# Fitting a minibinder to the helix and strand edge of an ACT domain

The surface covered by this binder had three parts: an exposed β-strand edge, a largely greasy helix beside it, and a loop bearing a phenylalanine. It belonged to an ACT domain-containing protein from Tetrasphaera, and the 79-residue minibinder met it with a strand and a helix of its own.

Target sequence: MAGASGVPGASGVSGTPGQARALVVPQAADDATVLEVRADDRLGLLHELGMTFARAGLSVRSAHIATYAGQTLDTFYLTEFGGRLLEPAKVAQVVAMVIDTCDGHPPA

Starting binder: PVEVTIPIKTFKQIFTLYPKENGIVAEIDVEDRKKYDNLTDDEKRGALMTQFSILATIKALGNLEDVLEFLERQKKILN

This is the structural model for those sequences.
Amino acid sequence: MAGASGVPGASGVSGTPGQARALVVPQAADDATVLEVRADDRLGLLHELGMTFARAGLSVRSAHIATYAGQTLDTFYLTEFGGRLLEPAKVAQVVAMVIDTCDGHPPA
Amino acid sequence: PVEVTIPIKTFKQIFTLYPKENGIVAEIDVEDRKKYDNLTDDEKRGALMTQFSILATIKALGNLEDVLEFLERQKKILN
């Protein structure tokens, strides 16, 4: 469905349907990795994301949870359980895990 | 916005609720971060599951009245 873009005010008439996206927001916090997640919302998604973070050994220091037109737009402030910042390789792994969780793909 | 503080383990979780026409935007933060940081990894894992179970329920309820009632029950259970 082509979006009816051009509606001012972001009424949500034409949401972006789609696949999960996860974006690291660089330097948004000096004591956490900030991850923005956008995905098709579904029952149980947040709970599955919590399990994903638990498996990765991460704490969610804070979060902002919102839904727009059937899409979730979530921001997570993540650290390792010990409170350390995630190493870049770990960040990449977590991004992939989050996308798989949001899309409902079986884990590899 | 409406704030509710829920005890989880030895720390306090703040939930900030922004009522919207079509649901609730929720933010979480930790009031007493040092107490959270002193938890063991297993305790942090359990806390995470509790945090997200509550967030998932807030999102599913989707209106402020029901969410506040739910959070008050959780406060009594988790204390």
């Amino acid at each position: 469905m082509a979006g009816a873009s051009g509606v001012p005010g972001a009424s949500g008439v034409s949401g972006t349907p789609g696949q999960a996206r996860a974006l690291v927001v660089p330097q948004a916090a000096d004591d956490a990795t900030v991850l923005e997640v956008r995905a098709d919302d579904r029952l149980g998604l947040l709970h599955e994301l919590g399990m994903t973070f638990a498996r990765a050994g991460l704490s969610v220091r804070s979060a902002h949870i919102a839904t727009y037109a059937g899409q979730t737009l979530d921001t997570f402030y993540l650290t390792e359980f010990g409170g350390r910042l995630l190493e870049p390789a770990k960040v990449a792994q977590v991004v992939a895990m989050v996308i798989d969780t949001c899309d409902g793909h079986p884990p590899a | 916005p409406v704030e509710v503080t829920i005890p989880i383990k030895t720390f306090k979780q703040i939930f900030t609720l922004y009522p919207k026409e079509n649901g609730i935007v929720a933010e979480i933060d930790v009031e007493d971060r040092k107490k959270y940081d002193n938890l063991t990894d297993d305790e942090k894992r359990g806390a995470l599951m509790t945090q997200f179970s509550i967030l998932a329920t807030i999102k599913a309820l989707g209106n402020l009245e029901d969410v506040l009632e739910f959070l008050e029950r959780q406060k009594k259970i988790l204390n």

All the structures and binding effects here came from computation, with nothing measured. Each round made substitutions in the working design, the best so far, and was judged against it.

## Round 1: I28L, Y36H, R45K, L48Y

The binder's Ile28 paired with target Ala63, Tyr36 hydrogen-bonded to target Ser59, Arg45 touched target Ala54 and Phe81, and Leu48 nestled against target Phe53, Ala54 and Val60.

Predicted binding was far weaker. Leu28 and Tyr48 kept their partners, but His36 and Lys45 lost theirs. Those losses may have mattered, as may tyrosine's bulk in a spot that fitted leucine.

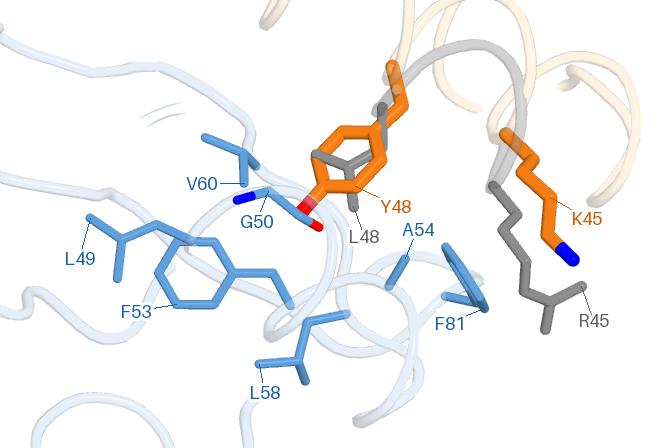
L48Y and R45K near target Phe53, Ala54, Val60 and Phe81, with old side chains gray, new ones orange and target residues blue. Here and below, any dashes link polar atoms that lie close in one sampled model; the text goes by what most predictions agree on, which may be fewer bonds.

## Round 2: R33K, K44Q

Binder Arg33 lay against the like-charged target Arg61. Lys44 touched target Phe81 and hydrogen-bonded to its backbone.

Computed binding went up, and this became the working design. Lys33 stayed near Arg61 but gained a salt bridge to target Asp31, while Gln44 kept Phe81 and bonded to the backbone of target Gly82. Either new polar link could have helped.

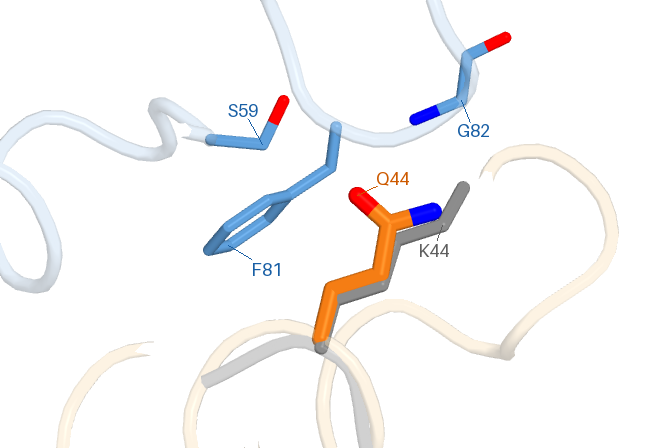
K44Q beside target Ser59, Phe81 and Gly82.

## Round 3: Q44E, A60E

Binder Gln44 held target Phe81 and Gly82, whereas Ala60 had no lasting partner.

The model saw about the same binding, so neither substitution was kept. Glu44 added a hydrogen bond to target Ser59 and Glu60 reached target Leu43, but the extra contacts brought no evident benefit.

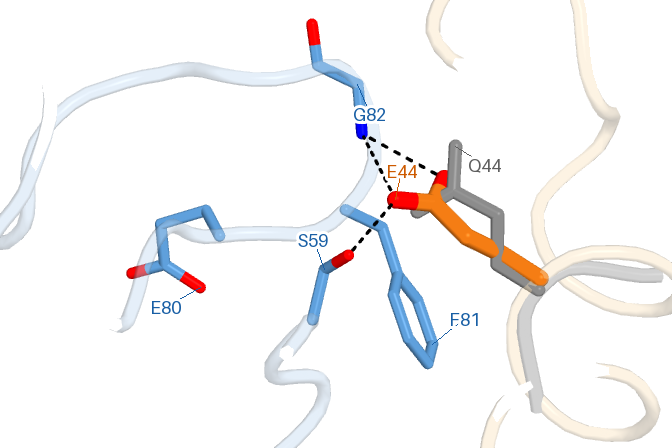
Q44E with target Ser59, Glu80, Phe81 and Gly82.

## Round 4: F52H, A56L

Binder Phe52 sat among the target's hydrophobic Leu46, Leu49, Phe53, Val60 and Phe76. Ala56 grazed target Leu46 and His47.

The variant was predicted to bind more weakly. His52 left that cluster and hydrogen-bonded to His47, Leu56 reached target Leu43, and the binder settled differently. Histidine was probably too polar for the cluster, though the larger leucine may also have pushed the helix.

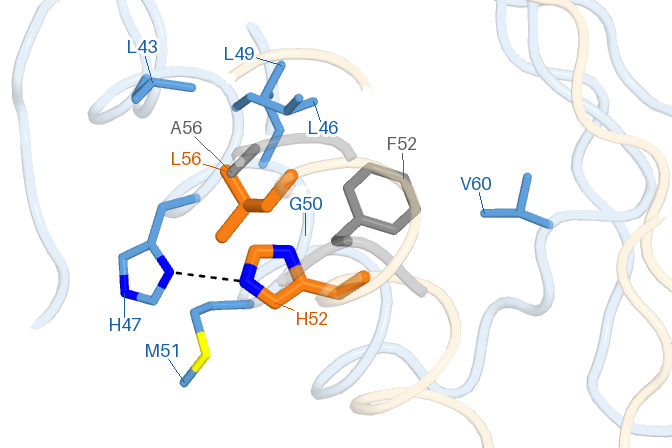
F52H and A56L near target Leu43, Leu46, His47 and Val60.

## Round 5: K33G, D37Q, D41K, R45H

Binder Lys33 and Asp37 formed salt bridges with target Asp31 and Arg61, respectively. The binder's Asp41 and Arg45 touched target Phe81.

Computed binding went down. Both bridges vanished, Lys41 lost contact, and His45 touched target Ala54 instead of Phe81. The missing charge pairs were a plausible cause, and glycine may have loosened the binder's strand.

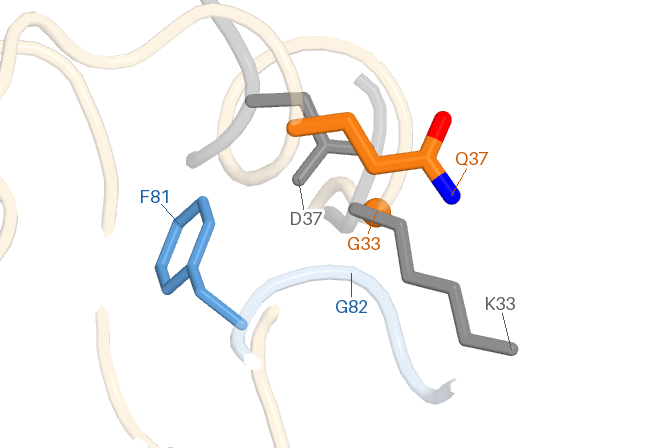
D37Q and K33G with target Phe81 and Gly82, the old binder laid onto the new pose.

## Round 6: V25Y, R45Q

Binder Val25 rested on target His64 and Ala66, and Arg45 on target Phe81.

By the model, this pair was less likely to bind. Tyr25 hydrogen-bonded to target Ser62 and reached target Tyr77, while Gln45 traded Phe81 for target Ala54. The binder moved, breaking Ala26's backbone bond to target Ile65, perhaps to accommodate the ring.

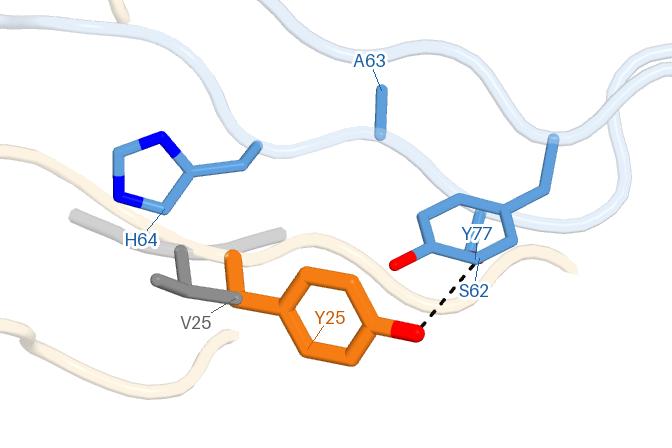
V25Y near target Ser62, Ala63, His64 and Tyr77, the old binder overlaid on the new pose.

## Round 7: A26V, D37N, L48A, M49L

Binder Ala26 paired with target Ile65, and Asp37 with target Arg61. Leu48 covered target Phe53, Ala54 and Val60, while Met49 lay along target His47, Gly50 and Met51.

Computed binding fell sharply. The binder's strand slid, pairing Val26 with target Ala63, and Asn37 lost the salt bridge. Leu49 touched Met51 and Ala54, and Ala48 only target Phe81. Alanine was probably too small to fill leucine's hydrophobic place.

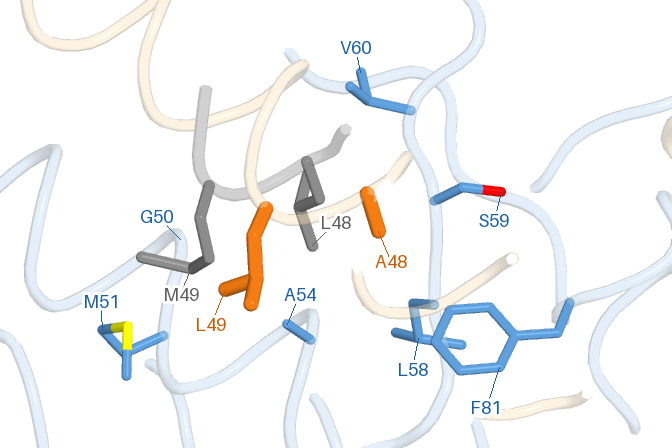
L48A and M49L near target Met51, Ala54, Val60 and Phe81.

## Round 8: V25F, L48K

Binder Val25 touched target His64 and Ala66, and Leu48 occupied the patch formed by target Phe53, Ala54 and Val60.

The design was much less likely to bind, by the model. Phe25 reached target Tyr77 and the strand slipped, echoing Tyr25. Lys48 abandoned the patch to bond with the backbone of target Leu58, presumably because its charge was unwelcome among greasy side chains.

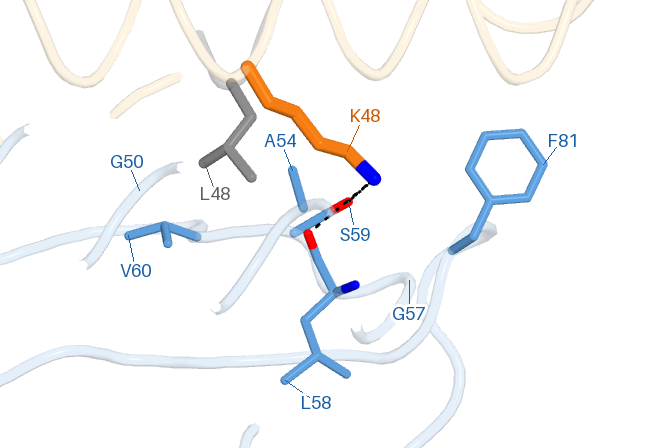
L48K with target Ala54, Leu58, Ser59 and Val60.

## Round 9: D32N, F52M, A60E, Q74M

Of these binder residues, only Phe52 steadily touched the target, in the cluster around Leu46 and Phe76.

Predicted binding was stronger, and all four entered the working design. Met52 touched target Leu46, Gly50 and Phe76, Glu60 met target Leu43, and Asn32 and Met74 stayed out of contact. Flexible, nonpolar methionine may have fitted more comfortably, but no substitution could be credited alone.

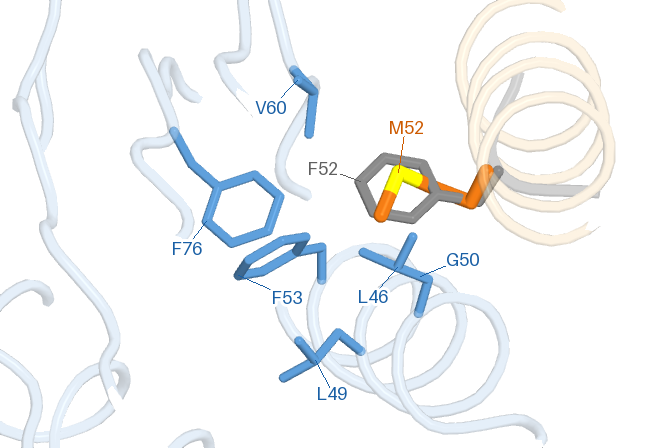
F52M among target Leu46, Gly50, Phe53 and Phe76.

## Round 10: I14T, Q44E, Q51M, S53Y

Binder Ile14 was off the interface, and Ser53 brushed target His47. Gln44 held target Phe81 and Gly82, and Gln51 hydrogen-bonded to the backbone of target Val60.

The result was weaker predicted binding. Glu44 again reached target Ser59, but Met51 could only lean on Val60, and the binder's Lys33 lost its salt bridge. Thr14 and Tyr53 had no lasting partners. The lost polar links may have outweighed the new one.

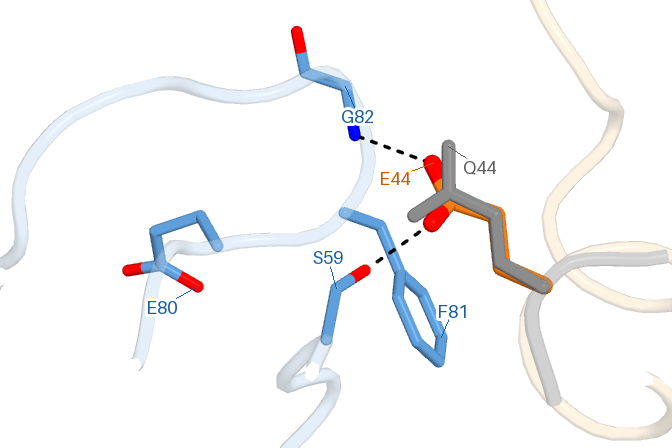
Q44E beside target Ser59, Phe81 and Gly82.

## Round 11: I24L, V30I, K33R, K59I

Binder Ile24 skimmed target Ile65, Val30 touched target Arg61, and Lys33 paired with target Asp31. Lys59 made a salt bridge to target Asp41 and a hydrogen bond to target Thr72.

Computed binding hardly moved, and the working design stood. Leu24 and Ile30 made only light contact, and Arg33 kept its bridge. Ile59 exchanged polar links for packing against target Leu46 and Ile65, possibly an even trade.

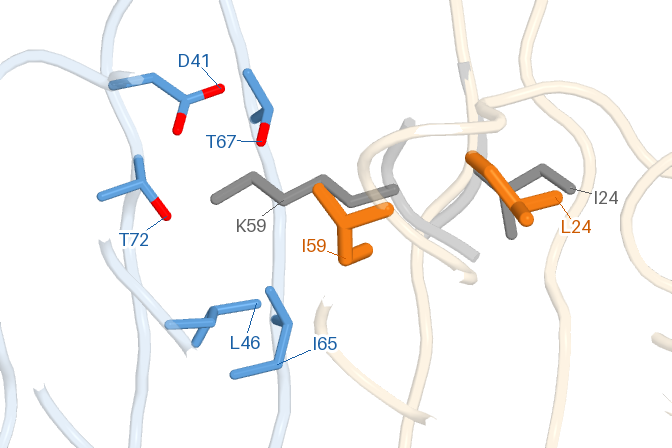
K59I and I24L near target Asp41, Leu46, Ile65 and Thr72.

## Round 12: E27G, Q44R

Binder Glu27 lay against target His64 and hydrogen-bonded to it, while Gln44 held target Phe81 and Gly82.

The model predicted weaker binding. Gly27 lost the hydrogen bond, and Arg44 bonded to target Ser59 in place of Gly82. Glycine likely cost both a grip on His64 and some strand stiffness, though arginine may have contributed.

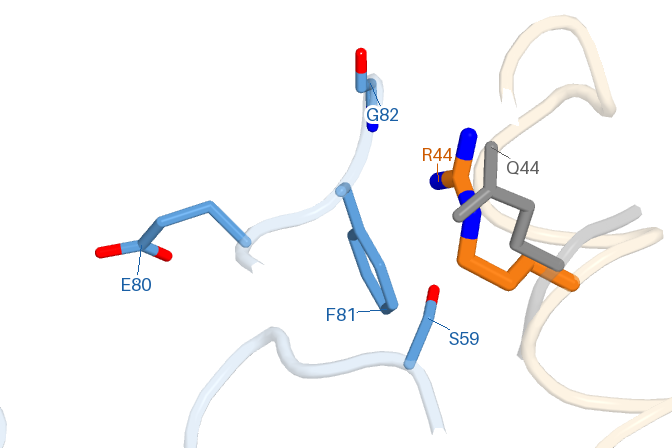
Q44R with target Ser59, Glu80, Phe81 and Gly82.

## Round 13: A26D, Q44E

Binder Ala26 paired through its backbone with target Ile65, and Gln44 still held target Phe81 and Gly82.

This variant was predicted to bind more tightly and became the working design. Glu44 added its bond to target Ser59. The strand pairing moved by two residues: Asp26 now faced target Thr67, Ile28 took Ile65, and Asp29 bonded to target His64. Since Q44E had brought no gain in other combinations, the new alignment was the likelier explanation.

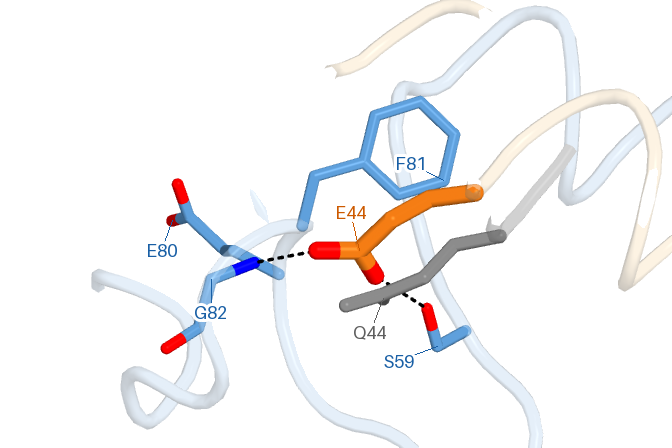
Q44E next to target Ser59, Phe81 and Gly82.

## Round 14: P1D, N32F, S53Y, M74F

Binder Asn32 now hydrogen-bonded to the backbones of target Val60 and Arg61. Ser53 grazed target His47, while Pro1 and Met74 were off the interface.

Computed binding dropped steeply, and the model could not place the binder reliably, leaving no contacts to interpret. Phenylalanine lacks asparagine's hydrogen-bonding side chain, but the added aromatic rings might equally have disturbed the fold.

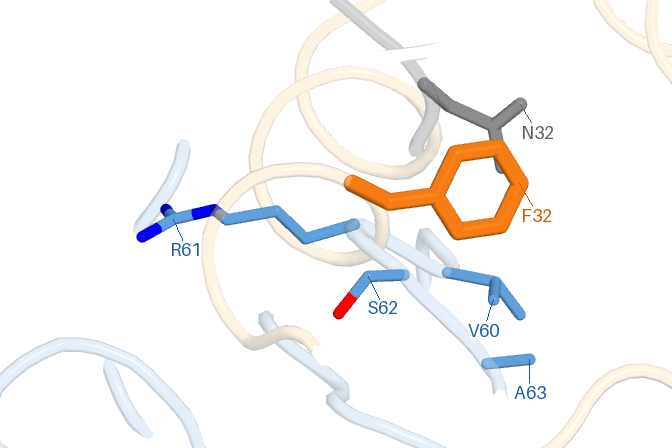
N32F near target Val60, Arg61, Ser62 and Ala63, the variant laid onto the earlier design's pose.

## Round 15: D29Y, D41Y, M52I, K59T

Binder Asp29 bonded to target His64, the binder's Asp41 touched target Phe81, and Met52 met target Leu46 and Gly50. Lys59 linked target Asp41 and Thr72 while lying against target Leu46 and Ile65.

Predicted binding weakened. Tyr41 kept Phe81, but Tyr29 lost the hydrogen bond and Ile52 lost Leu46. Thr59 seemed too short to supply either lysine's polar links or the packing isoleucine had offered.

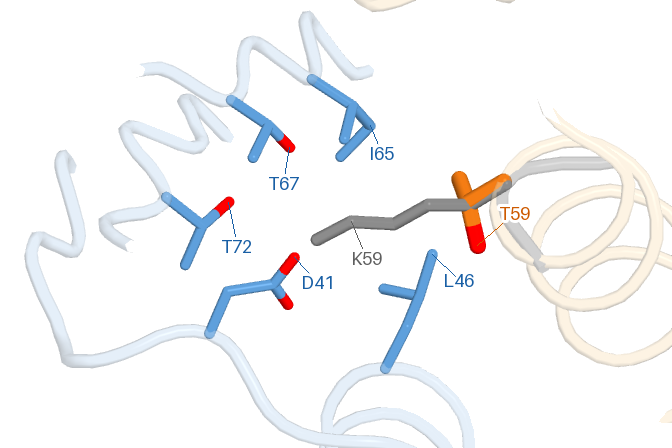
K59T among target Asp41, Leu46, Ile65 and Thr72.

## Round 16: D26V, E27L, M49E, A56G

Binder Asp26 paired with target Thr67, and Glu27 bonded to target His64. Met49 touched target Met51, and Ala56 touched target Leu46 and His47.

The variant was less likely to bind, by the model. The strand slid back, pairing Val26 with target Ile65. Leu27 touched His64 without a hydrogen bond, and Glu49 and Gly56 kept only glancing contacts. Both the older alignment and the thinner helix packing probably hurt.

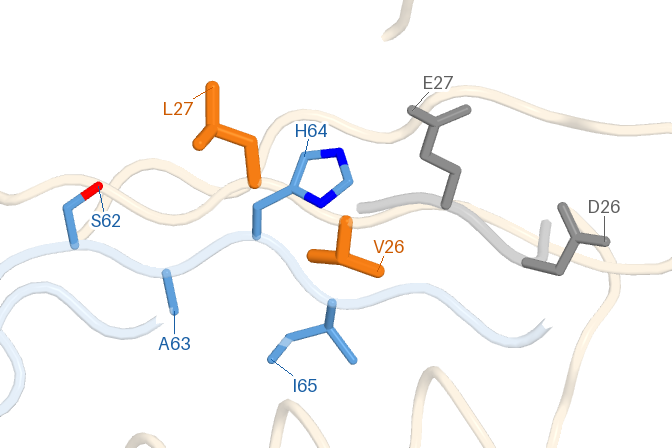
E27L and D26V along target Ser62 to Ile65, the old binder laid onto the new pose.

## The final design

The best design came from round 13 and carried A26D, D32N, R33K, K44E, F52M, A60E and Q74M. Its predicted binding was far stronger than the starting binder's, and its interface was modelled with confidence.

Final binder: PVEVTIPIKTFKQIFTLYPKENGIVDEIDVENKKKYDNLTDDEERGALMTQMSILATIKELGNLEDVLEFLERMKKILN

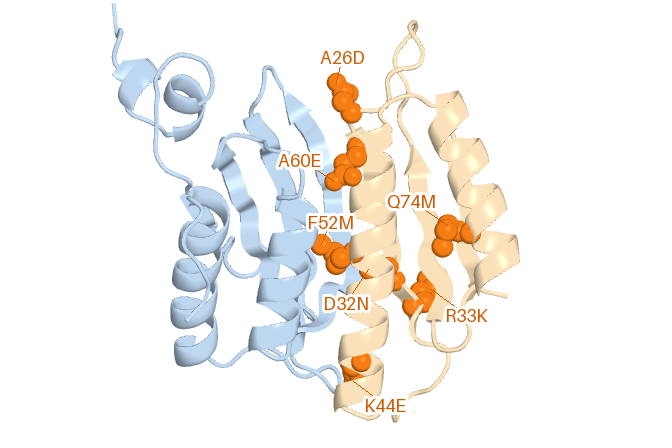
The final complex, with the target pale blue, the binder pale orange and side chains that differ from the start as orange spheres.

## What this target wants

Along the target's strand edge, the predictions favored binder positions 26, 28, 30 and 32 pairing with target Thr67, Ile65, Ala63 and Arg61. Aspartate at 26 and asparagine at 32 suited that arrangement, as did acidic side chains at 27 and 29 bonding to target His64.

On the binder's helix, they favored leucine at 48 against target Phe53, Ala54 and Val60, and methionine at 52 against target Leu46. Glutamate or glutamine at 44 and arginine at 45 suited the loop around target Phe81. Position 59 seemed to need either lysine's reach to target Asp41 or isoleucine's hydrophobic bulk.

Substitutions always came in groups, so the cautions remain inferences. The predictions disfavored aromatic rings at binder position 25, glycine in the binding strand, histidine at 52, and tiny, charged or bulky replacements for Leu48.